# Editing a minibinder against hydroxyacylglutathione hydrolase

The binder covers a surface made mostly of loops on hydroxyacylglutathione hydrolase from Gammaproteobacteria. Aromatic rings and small nonpolar side chains share this surface with histidines, aspartates and a few basic residues.

Target sequence: MIEILPICAFSDNYIWAITDHERVVVVDPGDATPVIEFIEKRNLSLAGILVTHYHPDHIAGIGQLINAYPDIPVWSPANEAVPHSTVSLKEGDTVSLPIANISLNVLDVPAHTAGHIAYNGTLPSGQPILFSGDTLFSSGCGRLFEGTAEQMLTAMKKFNALPDNTLVYCTHEYTLSNLAFAMAVEPENIDIQQRTLEVAALRDQNAPSIPCWLGSEKKVNPFLRWDSPQLKYTVEDWADEKLDDEISLFAAIRRWKDVF

Starting minibinder, 92 residues: MSEKERLKELLKKAATYVYENHVFFQFKNKEEAKEFIELIKEFLKDYDIDPDDEDYLENLKNALEEFFEKKGDDVKAYVDKDMGFIRIDKPF

Backbone model:
């Protein structure tokens, strides 16, 4: 039986553990300590490391993990300098995990960082999954440190094409604050109102809001809702300008959230 | 503006990356670390942070956490000696 479990790191990061209860592959291990604790408590063996991008809170644990568990694959983006990388990945590559029959497709999704990648695939149960890193969050998207709004919109369109029953495993617990912005953008959206209540209840109990359903994200996430007339109206009002193409609209949404 | 509010604004302005609830400082080399220590030195004048000390990042982490704790804030910092970074959570 395959499980995908959160390992909490720092104040708000999720390191994702893909496990068959004998072996584990971890995604974006920014801190080795909680990973080693997770492994030892469950008597697992570390079988690989997946990296979405090179920011320190996603890679800083790799060195200590490789020292403790040598000779494992480290899959990382071809266009980013990730220490201890053993396999460089780009758009269209696949990763065969050393766990069950899990194969992941690699998507290039530059914007948050210039070489950012995502992994999507299907579990043996038939459940579609996405590891989006810092590109797609629940109810949000990553800040544009090294890319453009056009690049992020392109990345969002790649995710939007995935099945609605895809579970999204993003890497930060930002959902409640992201929903506050989503509410400002679409104040009459009942799906955002309901999701806000759900996430508030989860966070009151210190429970994760991740993974999230991609189909739900399409109903609440402003960065997946460029076709919403209410969103367009509200964003044009904030920006005090007409936003008649998708790129300019998306850019304005991101500009607004950056100062919200 | 209070001393802690001035430091929070400086950290946000000077950070390598500004995220939702944290800031990162990524130092490519010792000179960048020295520049950062000089930049915030007035706030940490009671702490002797020597950038040539092998443990300077841990010393900086402790000084920042203590500064904010004395001002009533639960600010946490995380450092990595090999990667050369300091992450400061809840600096806003």
């Amino acid at each position: 039986m395959i499980e995908i479990l959160p390992i909490c790191a720092f104040s708000d990061n999720y390191i994702w553990a893909i496990t068959d209860h004998e072996r584990v592959v971890v995604v974006d291990p920014g801190d080795a300590t909680p990973v080693i604790e997770f492994i030892e408590k469950r008597n697992l063996s570390l079988a690989g490391i997946l990296v979405t991008h090179y920011h320190p809170d996603h890679i800083a644990g790799i060195g200590q993990l490789i020292n403790a568990y040598p000779d494992i694959p480290v899959w990382s983006p071809a266009n980013e300098a990730v220490p201890h990388s053993t396999v460089s990945l780009k758009e269209g590559d696949t990763v065969s995990l050393p766990i069950a029959n899990i194969s992941l497709n690699v998507l290039d999704v530059p914007a948050h960082t210039a070489g950012h990648i995502a992994y999507n695939g299907t579990l043996p149960s038939g459940q579609p999954i996405l590891f989006s890193g810092d590109t797609l969050f629940s109810s949000g998207c990553g800040r544009l440190f090294e890319g453009t709004a056009e690049q992020m919109l392109t990345a969002m369109k790649k995710f939007n094409a995935l099945p609605d029953n895809t579970l999204v495993y993003c890497t930060h617990e930002y959902t409640l604050s992201n929903l506050a912005f989503a509410m400002a953008v679409e104040p009459e959206n009942i799906d955002i109102q309901q999701r806000t209540l759900e996430v508030a209840a989860l966070r009151d109990q210190n429970a994760p809001s991740i993974p999230c359903w991609l189909g739900s994200e399409k109903k609440v996430n402003p960065f997946l809702r460029w076709d919403s007339p209410q969103l367009k109206y509200t964003v044009e009002d904030w920006a005090d300008e007409k936003l008649d193409d998708e790129i300019s609209l998306f850019a304005a949404i991101r500009r607004w959230k950056d100062v919200f | 503006m209070s001393e802690k509010e001035r430091l929070k604004e400086l950290l946000k302005k000077a950070a390598t990356y500004v995220y939702e609830n944290h800031v990162f400082f990524q130092f490519k080399n010792k000179e960048e670390a020295k520049e950062f220590i000089e930049l915030i030195k007035e706030f940490l004048k009671d702490y002797d942070i020597d950038p040539d000390d092998e443990d300077y990042l841990e010393n900086l982490k402790n000084a920042l956490e203590e500064f904010f704790e004395k001002k009533g804030d639960d600010v946490k910092a995380y450092v990595d000696k090999d990667m050369g970074f300091i992450r400061i959570d809840k600096p806003f």

All structures and binding effects here are computed, and would need experiments to confirm them. Each candidate carries edits to the baseline, meaning the best binder so far, and is compared with it.

Candidate 1. With p.Tyr19Glu and p.Glu20Leu, predicted affinity rises above the baseline. In this binder loop, Tyr19 hydrogen-bonds to target His55 and rests against it and Phe145. Glu19 keeps only the Phe145 contact and sits near the like charge of target Asp134. Leu20 stays against target Tyr174 but gives up the salt bridge to Lys257.

These local changes do not readily explain the gain. It may come from leucine suiting the aromatic ring, or from new contacts elsewhere: binder Asn21 hydrogen-bonds to target Asp12, and binder Met83 reaches target Pro56. Both edits carry forward.

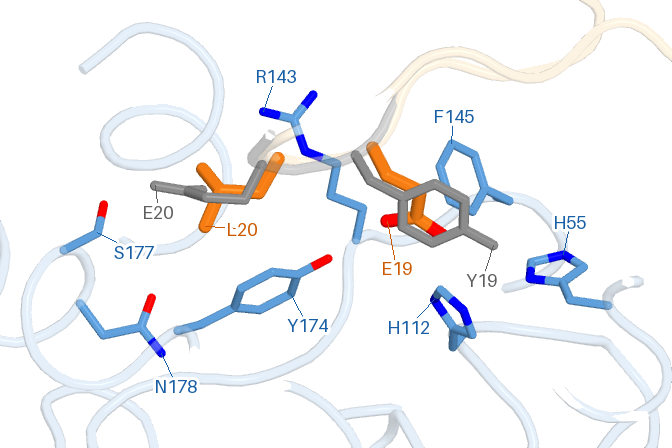
Edits p.Tyr19Glu and p.Glu20Leu, with old side chains gray and new ones orange, beside target His55, Phe145 and Tyr174 in blue. In every panel, a dashed line is a polar contact in that particular model; the text follows the consensus of the predictions, so the two can differ.

Candidate 2. For p.Met83Ile with p.Asp89His, the predicted outcome is a large loss of affinity. The binder's loop residue Met83 lies across target Pro56, Ile59 and Ala60, while its Asp89, on strand 4, hydrogen-bonds to the side chain and backbone of target Ser11. A shorter, branched isoleucine and a bulkier histidine may fit these places poorly, but the variant has no reliable bound model to check.

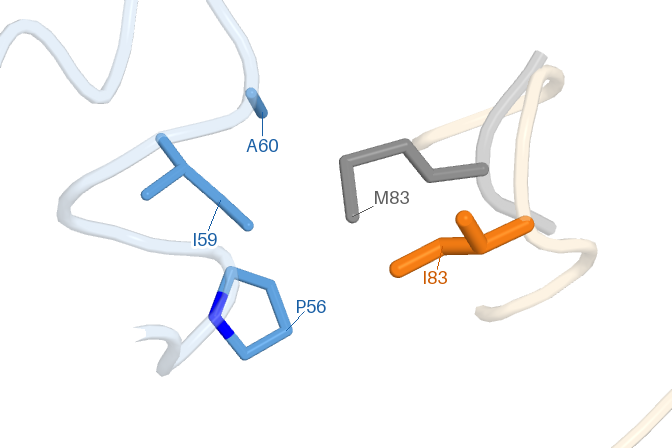
Edit p.Met83Ile, laid onto the earlier design's pose, with target Pro56, Ile59 and Ala60.

Candidate 3. The p.Leu20Phe and p.Arg87Lys variant is expected to bind far more weakly than the baseline. Binder Arg87, on strand 4, lies against target Phe10, forms salt bridges with Asp12 and Asp57, and hydrogen-bonds to Asn13. Lysine keeps the charge but lacks the flat guanidinium group that can serve several partners at once. That is a plausible cause, though the variant's placement is uncertain and the new ring beside target Tyr174 could contribute.

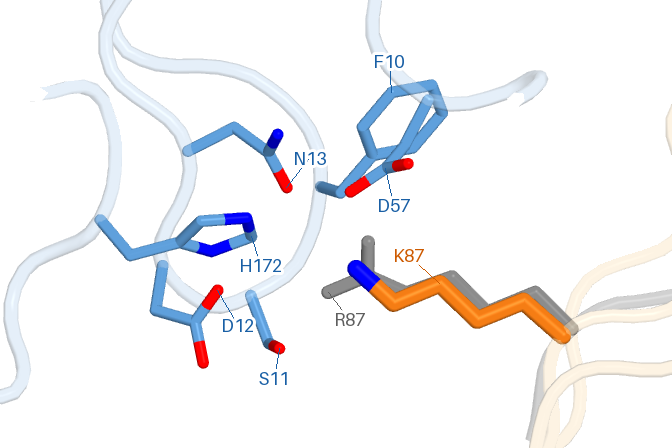
Edit p.Arg87Lys among target Phe10, Asp12, Asn13 and Asp57.

Candidate 4. With p.Ala14Ile and p.Asp80Asn, computed affinity climbs above the baseline. Binder position 14, in helix 1, has no steady target contact before or after, and position 80, on strand 3, only grazes target Ala60 in either form. The contacts do not explain the improvement, which might reflect better packing within the binder or the removal of a negative charge. Both edits join the baseline.

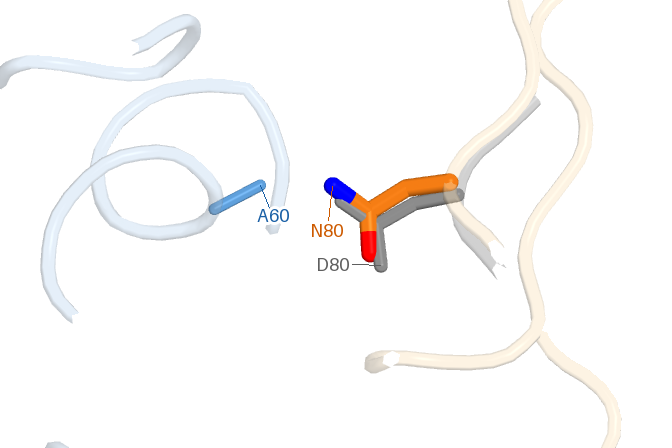
Edit p.Asp80Asn beside target Ala60.

Candidate 5. For p.Leu20Tyr with p.Arg87Val, the prediction is a steep loss of affinity. No dependable complex emerges. Valine is too short and nonpolar to replace binder Arg87's bonds to target Asp12, Asn13 and Asp57, and tyrosine adds bulk where binder Leu20 meets target Tyr174. Either could be responsible.

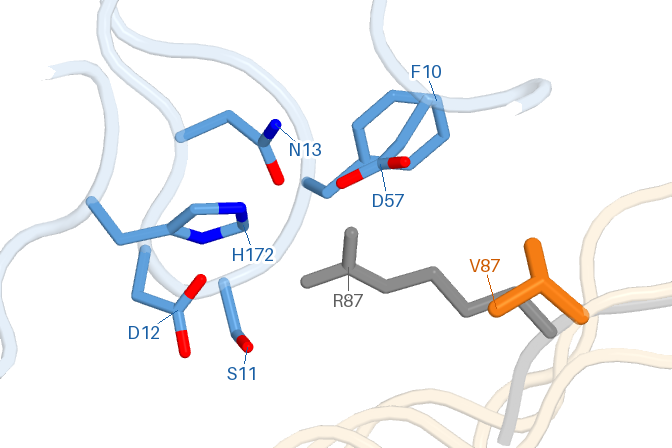
Edit p.Arg87Val with target Phe10, Asp12, Asn13 and Asp57.

Candidate 6. The p.Val18Trp and p.Glu19Gln variant is predicted to bind much more weakly than the baseline. Binder Val18, on strand 1, only brushes target Arg143 and Phe145, whereas Trp18 packs against Arg143 and makes a backbone hydrogen bond to it. Binder Gln19 replaces the apparent repulsion from target Asp134 with a hydrogen bond and touches His112 as well as Phe145. Binder Tyr17 also gains contacts with target Pro56 and Asp57. These changes look favorable and leave the loss unexplained, so added contacts alone are a poor guide.

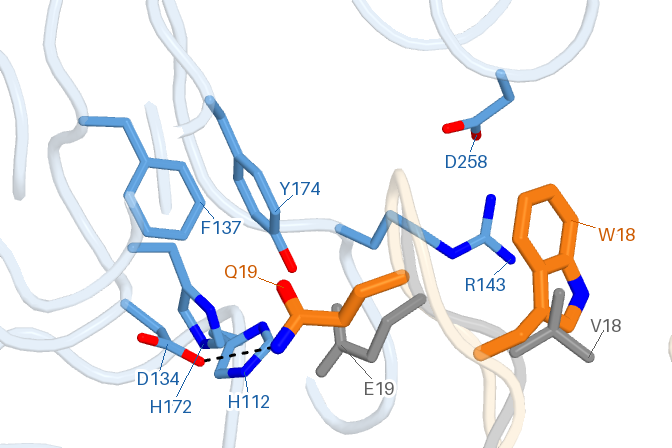
Edits p.Glu19Gln and p.Val18Trp near target His112, Asp134 and Arg143.

Candidate 7. With p.Val18Ile and p.Phe85Trp, modelled affinity stays about level with the baseline. Binder Ile18 remains as marginal to the interface as valine. On strand 4, Trp85 keeps phenylalanine's contacts with target Pro56 and Ala60 and adds Phe10, but binder Met83 loses its contact with Pro56. Gain and loss may cancel, and neither edit is kept.

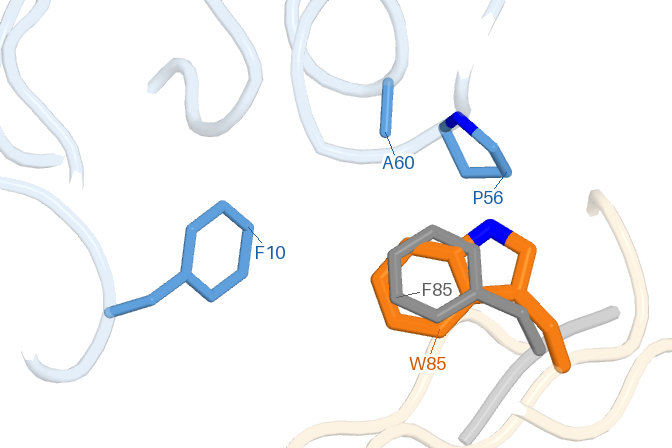
Edit p.Phe85Trp with target Phe10, Pro56 and Ala60.

Candidate 8. For p.Phe24Tyr with p.Asn80Trp, the computed outcome is a large drop in affinity. Binder position 24, on strand 2, trades packing against target Pro56 for a hydrogen bond to Asp57. Binder Trp80 spreads over target Phe10, Pro56, Asp57 and Ala60, where asparagine hardly made contact. Elsewhere, binder His22 takes over Asn21's bond to target Asp12, and binder Phe85 leaves target Ala60. The added bulk may be shifting the whole interface.

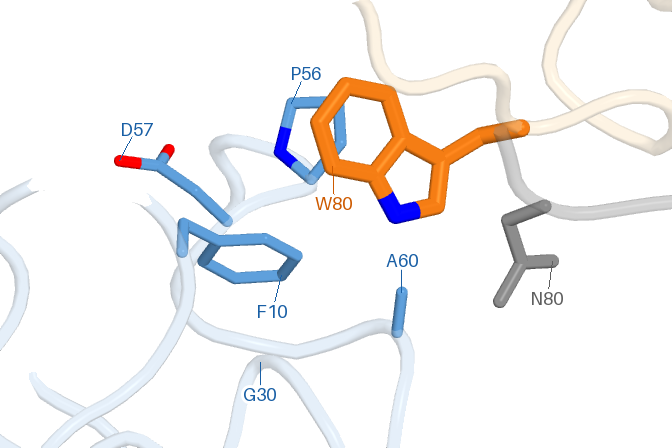
Edit p.Asn80Trp with target Phe10, Pro56, Asp57 and Ala60.

Candidate 9. The p.Phe24Tyr and p.Asp89Leu variant is expected to show far weaker binding than the baseline. Leucine cannot make binder Asp89's hydrogen bonds to target Ser11, and tyrosine adds a hydroxyl to the ring resting on target Pro56. Both are possible costs, but the bound arrangement is too uncertain to tell them apart.

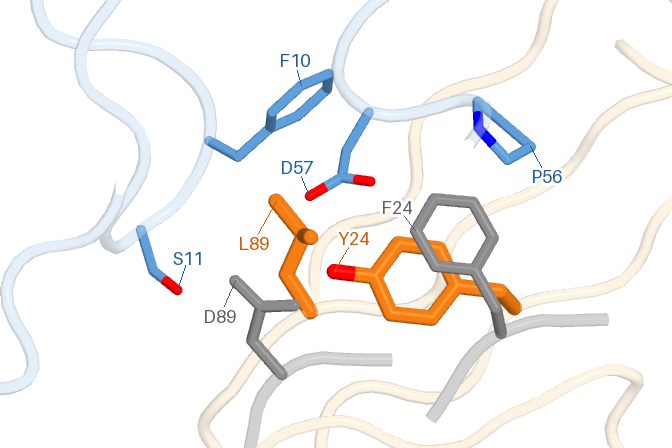
Edits p.Asp89Leu and p.Phe24Tyr with target Phe10, Ser11, Pro56 and Asp57.

Candidate 10. With p.Gln26Trp and p.Arg87Ile, predicted affinity sinks below the baseline. On binder strand 2, Trp26 packs against target Tyr54 and Pro56, where glutamine only skimmed the proline. Binder Ile87 still touches target Phe10 but loses all of arginine's polar bonds. Binder Tyr78 and Asp89 also release the backbone of target Ser11, and binder Met83 leaves Pro56. The new packing apparently cannot repay these losses.

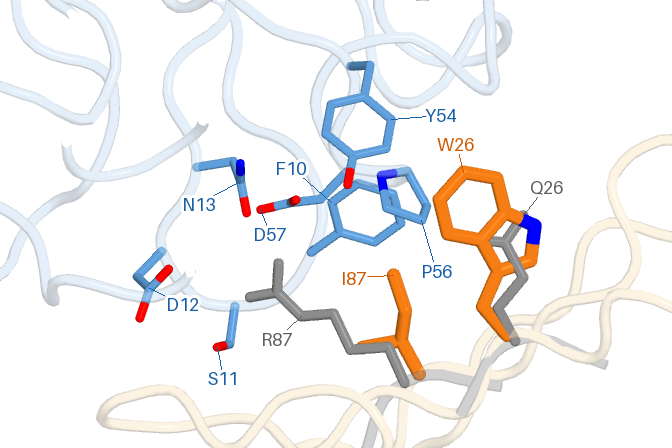
Edits p.Arg87Ile and p.Gln26Trp with target Phe10, Asp12, Tyr54, Pro56 and Asp57.

Candidate 11. For p.Tyr17Glu with p.Leu20Glu, the predicted outcome is a loss of affinity. Binder Tyr17, on strand 1, lies against target His55 and Phe145, while Glu17 hydrogen-bonds to the histidine and abandons the phenylalanine. Binder Glu20 stays on target Tyr174 and adds salt bridges to Arg143 and Lys257, but binder Asn21 loses its bond to target Asp12. Charged groups must shed water to pair up, which may leave too little benefit to offset the lost contacts.

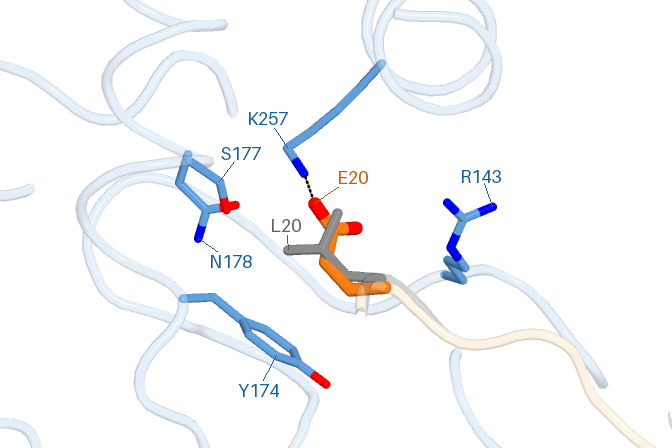
Edit p.Leu20Glu with target Arg143, Tyr174 and Lys257.

Candidate 12. The p.Tyr17Leu and p.Tyr78Ile variant is predicted to bind far less tightly than the baseline. Binder Tyr78, on strand 3, both packs against target Phe10 and hydrogen-bonds to Ser11, and an isoleucine side chain cannot supply those bonds. Leucine removes the binder ring facing target His55 and Phe145. Without a trustworthy pose, the share of each edit is unknown.

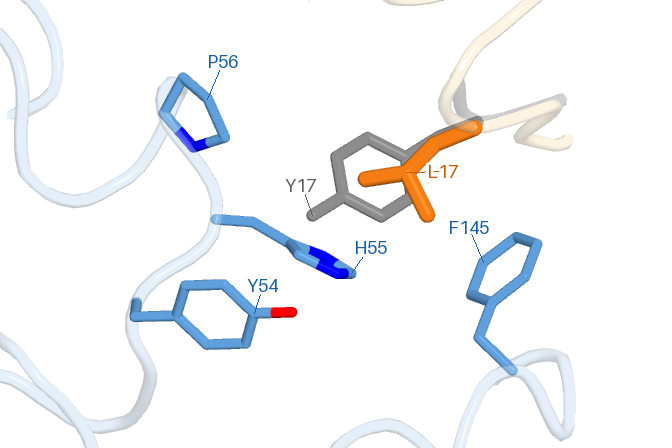
Edit p.Tyr17Leu with target Tyr54, His55, Pro56 and Phe145.

Candidate 13. With p.Phe24Asn and p.Tyr78His, computed affinity falls below the baseline. Binder Asn24 loses phenylalanine's contact with target Pro56 and finds no steady replacement. Binder His78 keeps a ring on target Phe10 but drops the hydrogen bonds to Ser11. Adjustments elsewhere, including binder Tyr17 reaching target Pro56, seem insufficient to compensate.

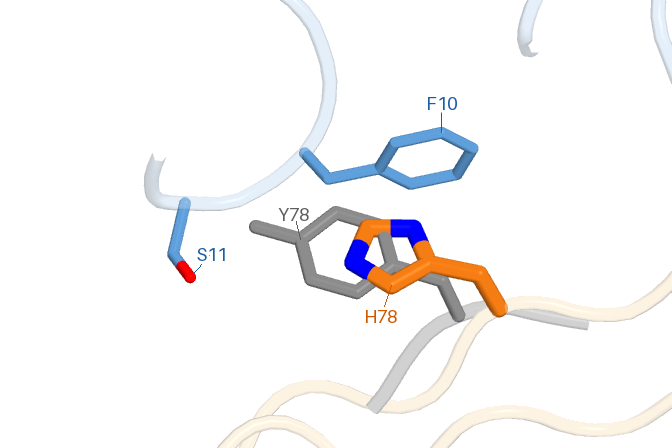
Edit p.Tyr78His beside target Phe10 and Ser11.

Candidate 14. For p.Asn21Phe with p.His22Lys, the prediction is a large loss of affinity. The binder's loop residue Asn21 hydrogen-bonds to target Asp12 and leans on Tyr174, while its neighbor His22 lightly touches target Asp57, His172 and Tyr174. Phenylalanine cannot make that bond, and lysine brings a long charged chain. Either may disturb the fit, although the variant cannot be placed with confidence.

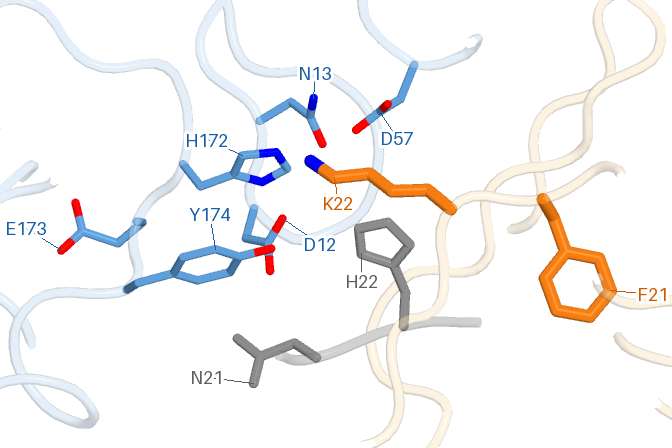
Edits p.His22Lys and p.Asn21Phe, laid onto the earlier design's pose, with target Asp12, Asp57, His172 and Tyr174.

Candidate 15. The p.Asn21Leu and p.Tyr78Phe variant is expected to show much weaker binding than the baseline. Both edits roughly preserve size while removing polar groups, the amide that bonds to target Asp12 and the hydroxyl that bonds to target Ser11. This suggests that at least one of those groups matters, though no reliable structure confirms it.

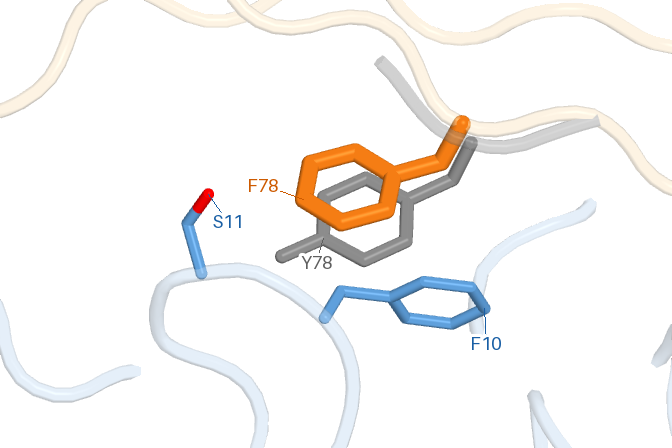
Edit p.Tyr78Phe beside target Phe10 and Ser11.

Candidate 16. With p.Leu20Glu and p.Arg87Tyr, modelled affinity sinks far below the baseline. Binder Glu20 again pairs with target Arg143 and Lys257. Binder Tyr87 retains only the packing against target Phe10, and binder Tyr78 and Asp89 lose hydrogen bonds to target Ser11. As in candidate 10, the arginine appears to support its neighbors' contacts as well as its own.

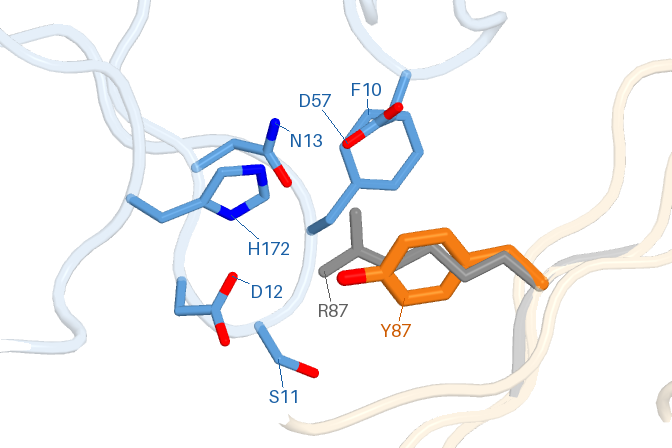
Edit p.Arg87Tyr with target Phe10, Ser11, Asp12 and Asp57.

Candidate 17. For p.Phe85Leu with p.Asp89Asn, the computed outcome is a severe loss of affinity. Leucine offers less surface than binder Phe85 to target Pro56 and Ala60, and neutral asparagine may accept hydrogen bonds from target Ser11 less strongly than aspartate. Conservative as both edits look, together they leave no convincing bound model.

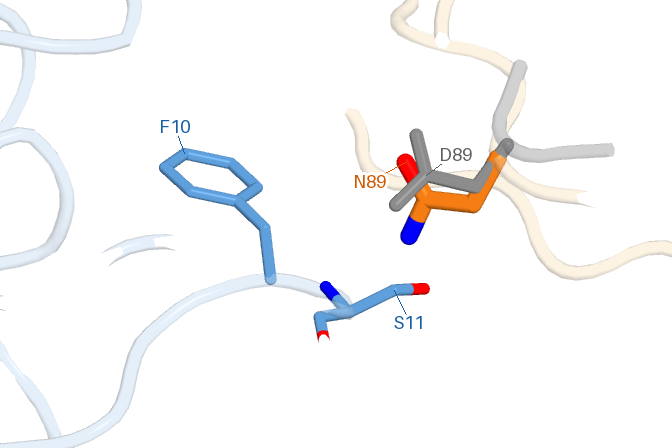
Edit p.Asp89Asn, laid onto the earlier design's pose, with target Phe10 and Ser11.

The best design overall is candidate 4, which carries p.Ala14Ile, p.Tyr19Glu, p.Glu20Leu and p.Asp80Asn. It is predicted to bind far better than the starting design, and its interface is modelled with confidence.

Final sequence: MSEKERLKELLKKIATYVELNHVFFQFKNKEEAKEFIELIKEFLKDYDIDPDDEDYLENLKNALEEFFEKKGDDVKAYVNKDMGFIRIDKPF

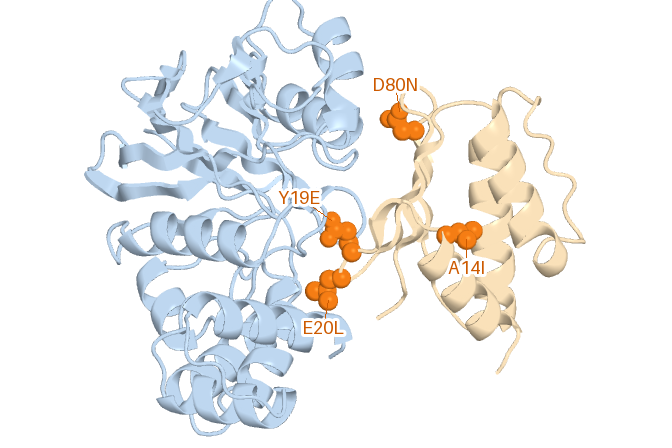
The whole final complex, with the target pale blue, the binder pale orange and side chains that differ from the start as orange spheres.

Because every edit comes paired with another, what this target wants is inferred from recurring patterns. The predictions most consistently favor a polar network around target residues 10 to 13 and Asp57. On the binder, this means arginine at 87 for the two aspartates, tyrosine at 78 and aspartate at 89 for the serine, and asparagine at 21 for target Asp12. Every candidate that replaces one of these fares worse.

Around that network, the predictions favor nonpolar packing: binder Phe24, Met83 and an aromatic residue at 85 on the patch formed by target Pro56, Ile59 and Ala60, and binder Tyr17 on target His55 and Phe145. They also favor the binder pair Glu19 and Leu20 beside target Phe145 and Tyr174. They argue against stripping polar groups from the network, even by conservative swaps, and against counting on extra tryptophan contacts or new salt bridges to make up for disturbing it.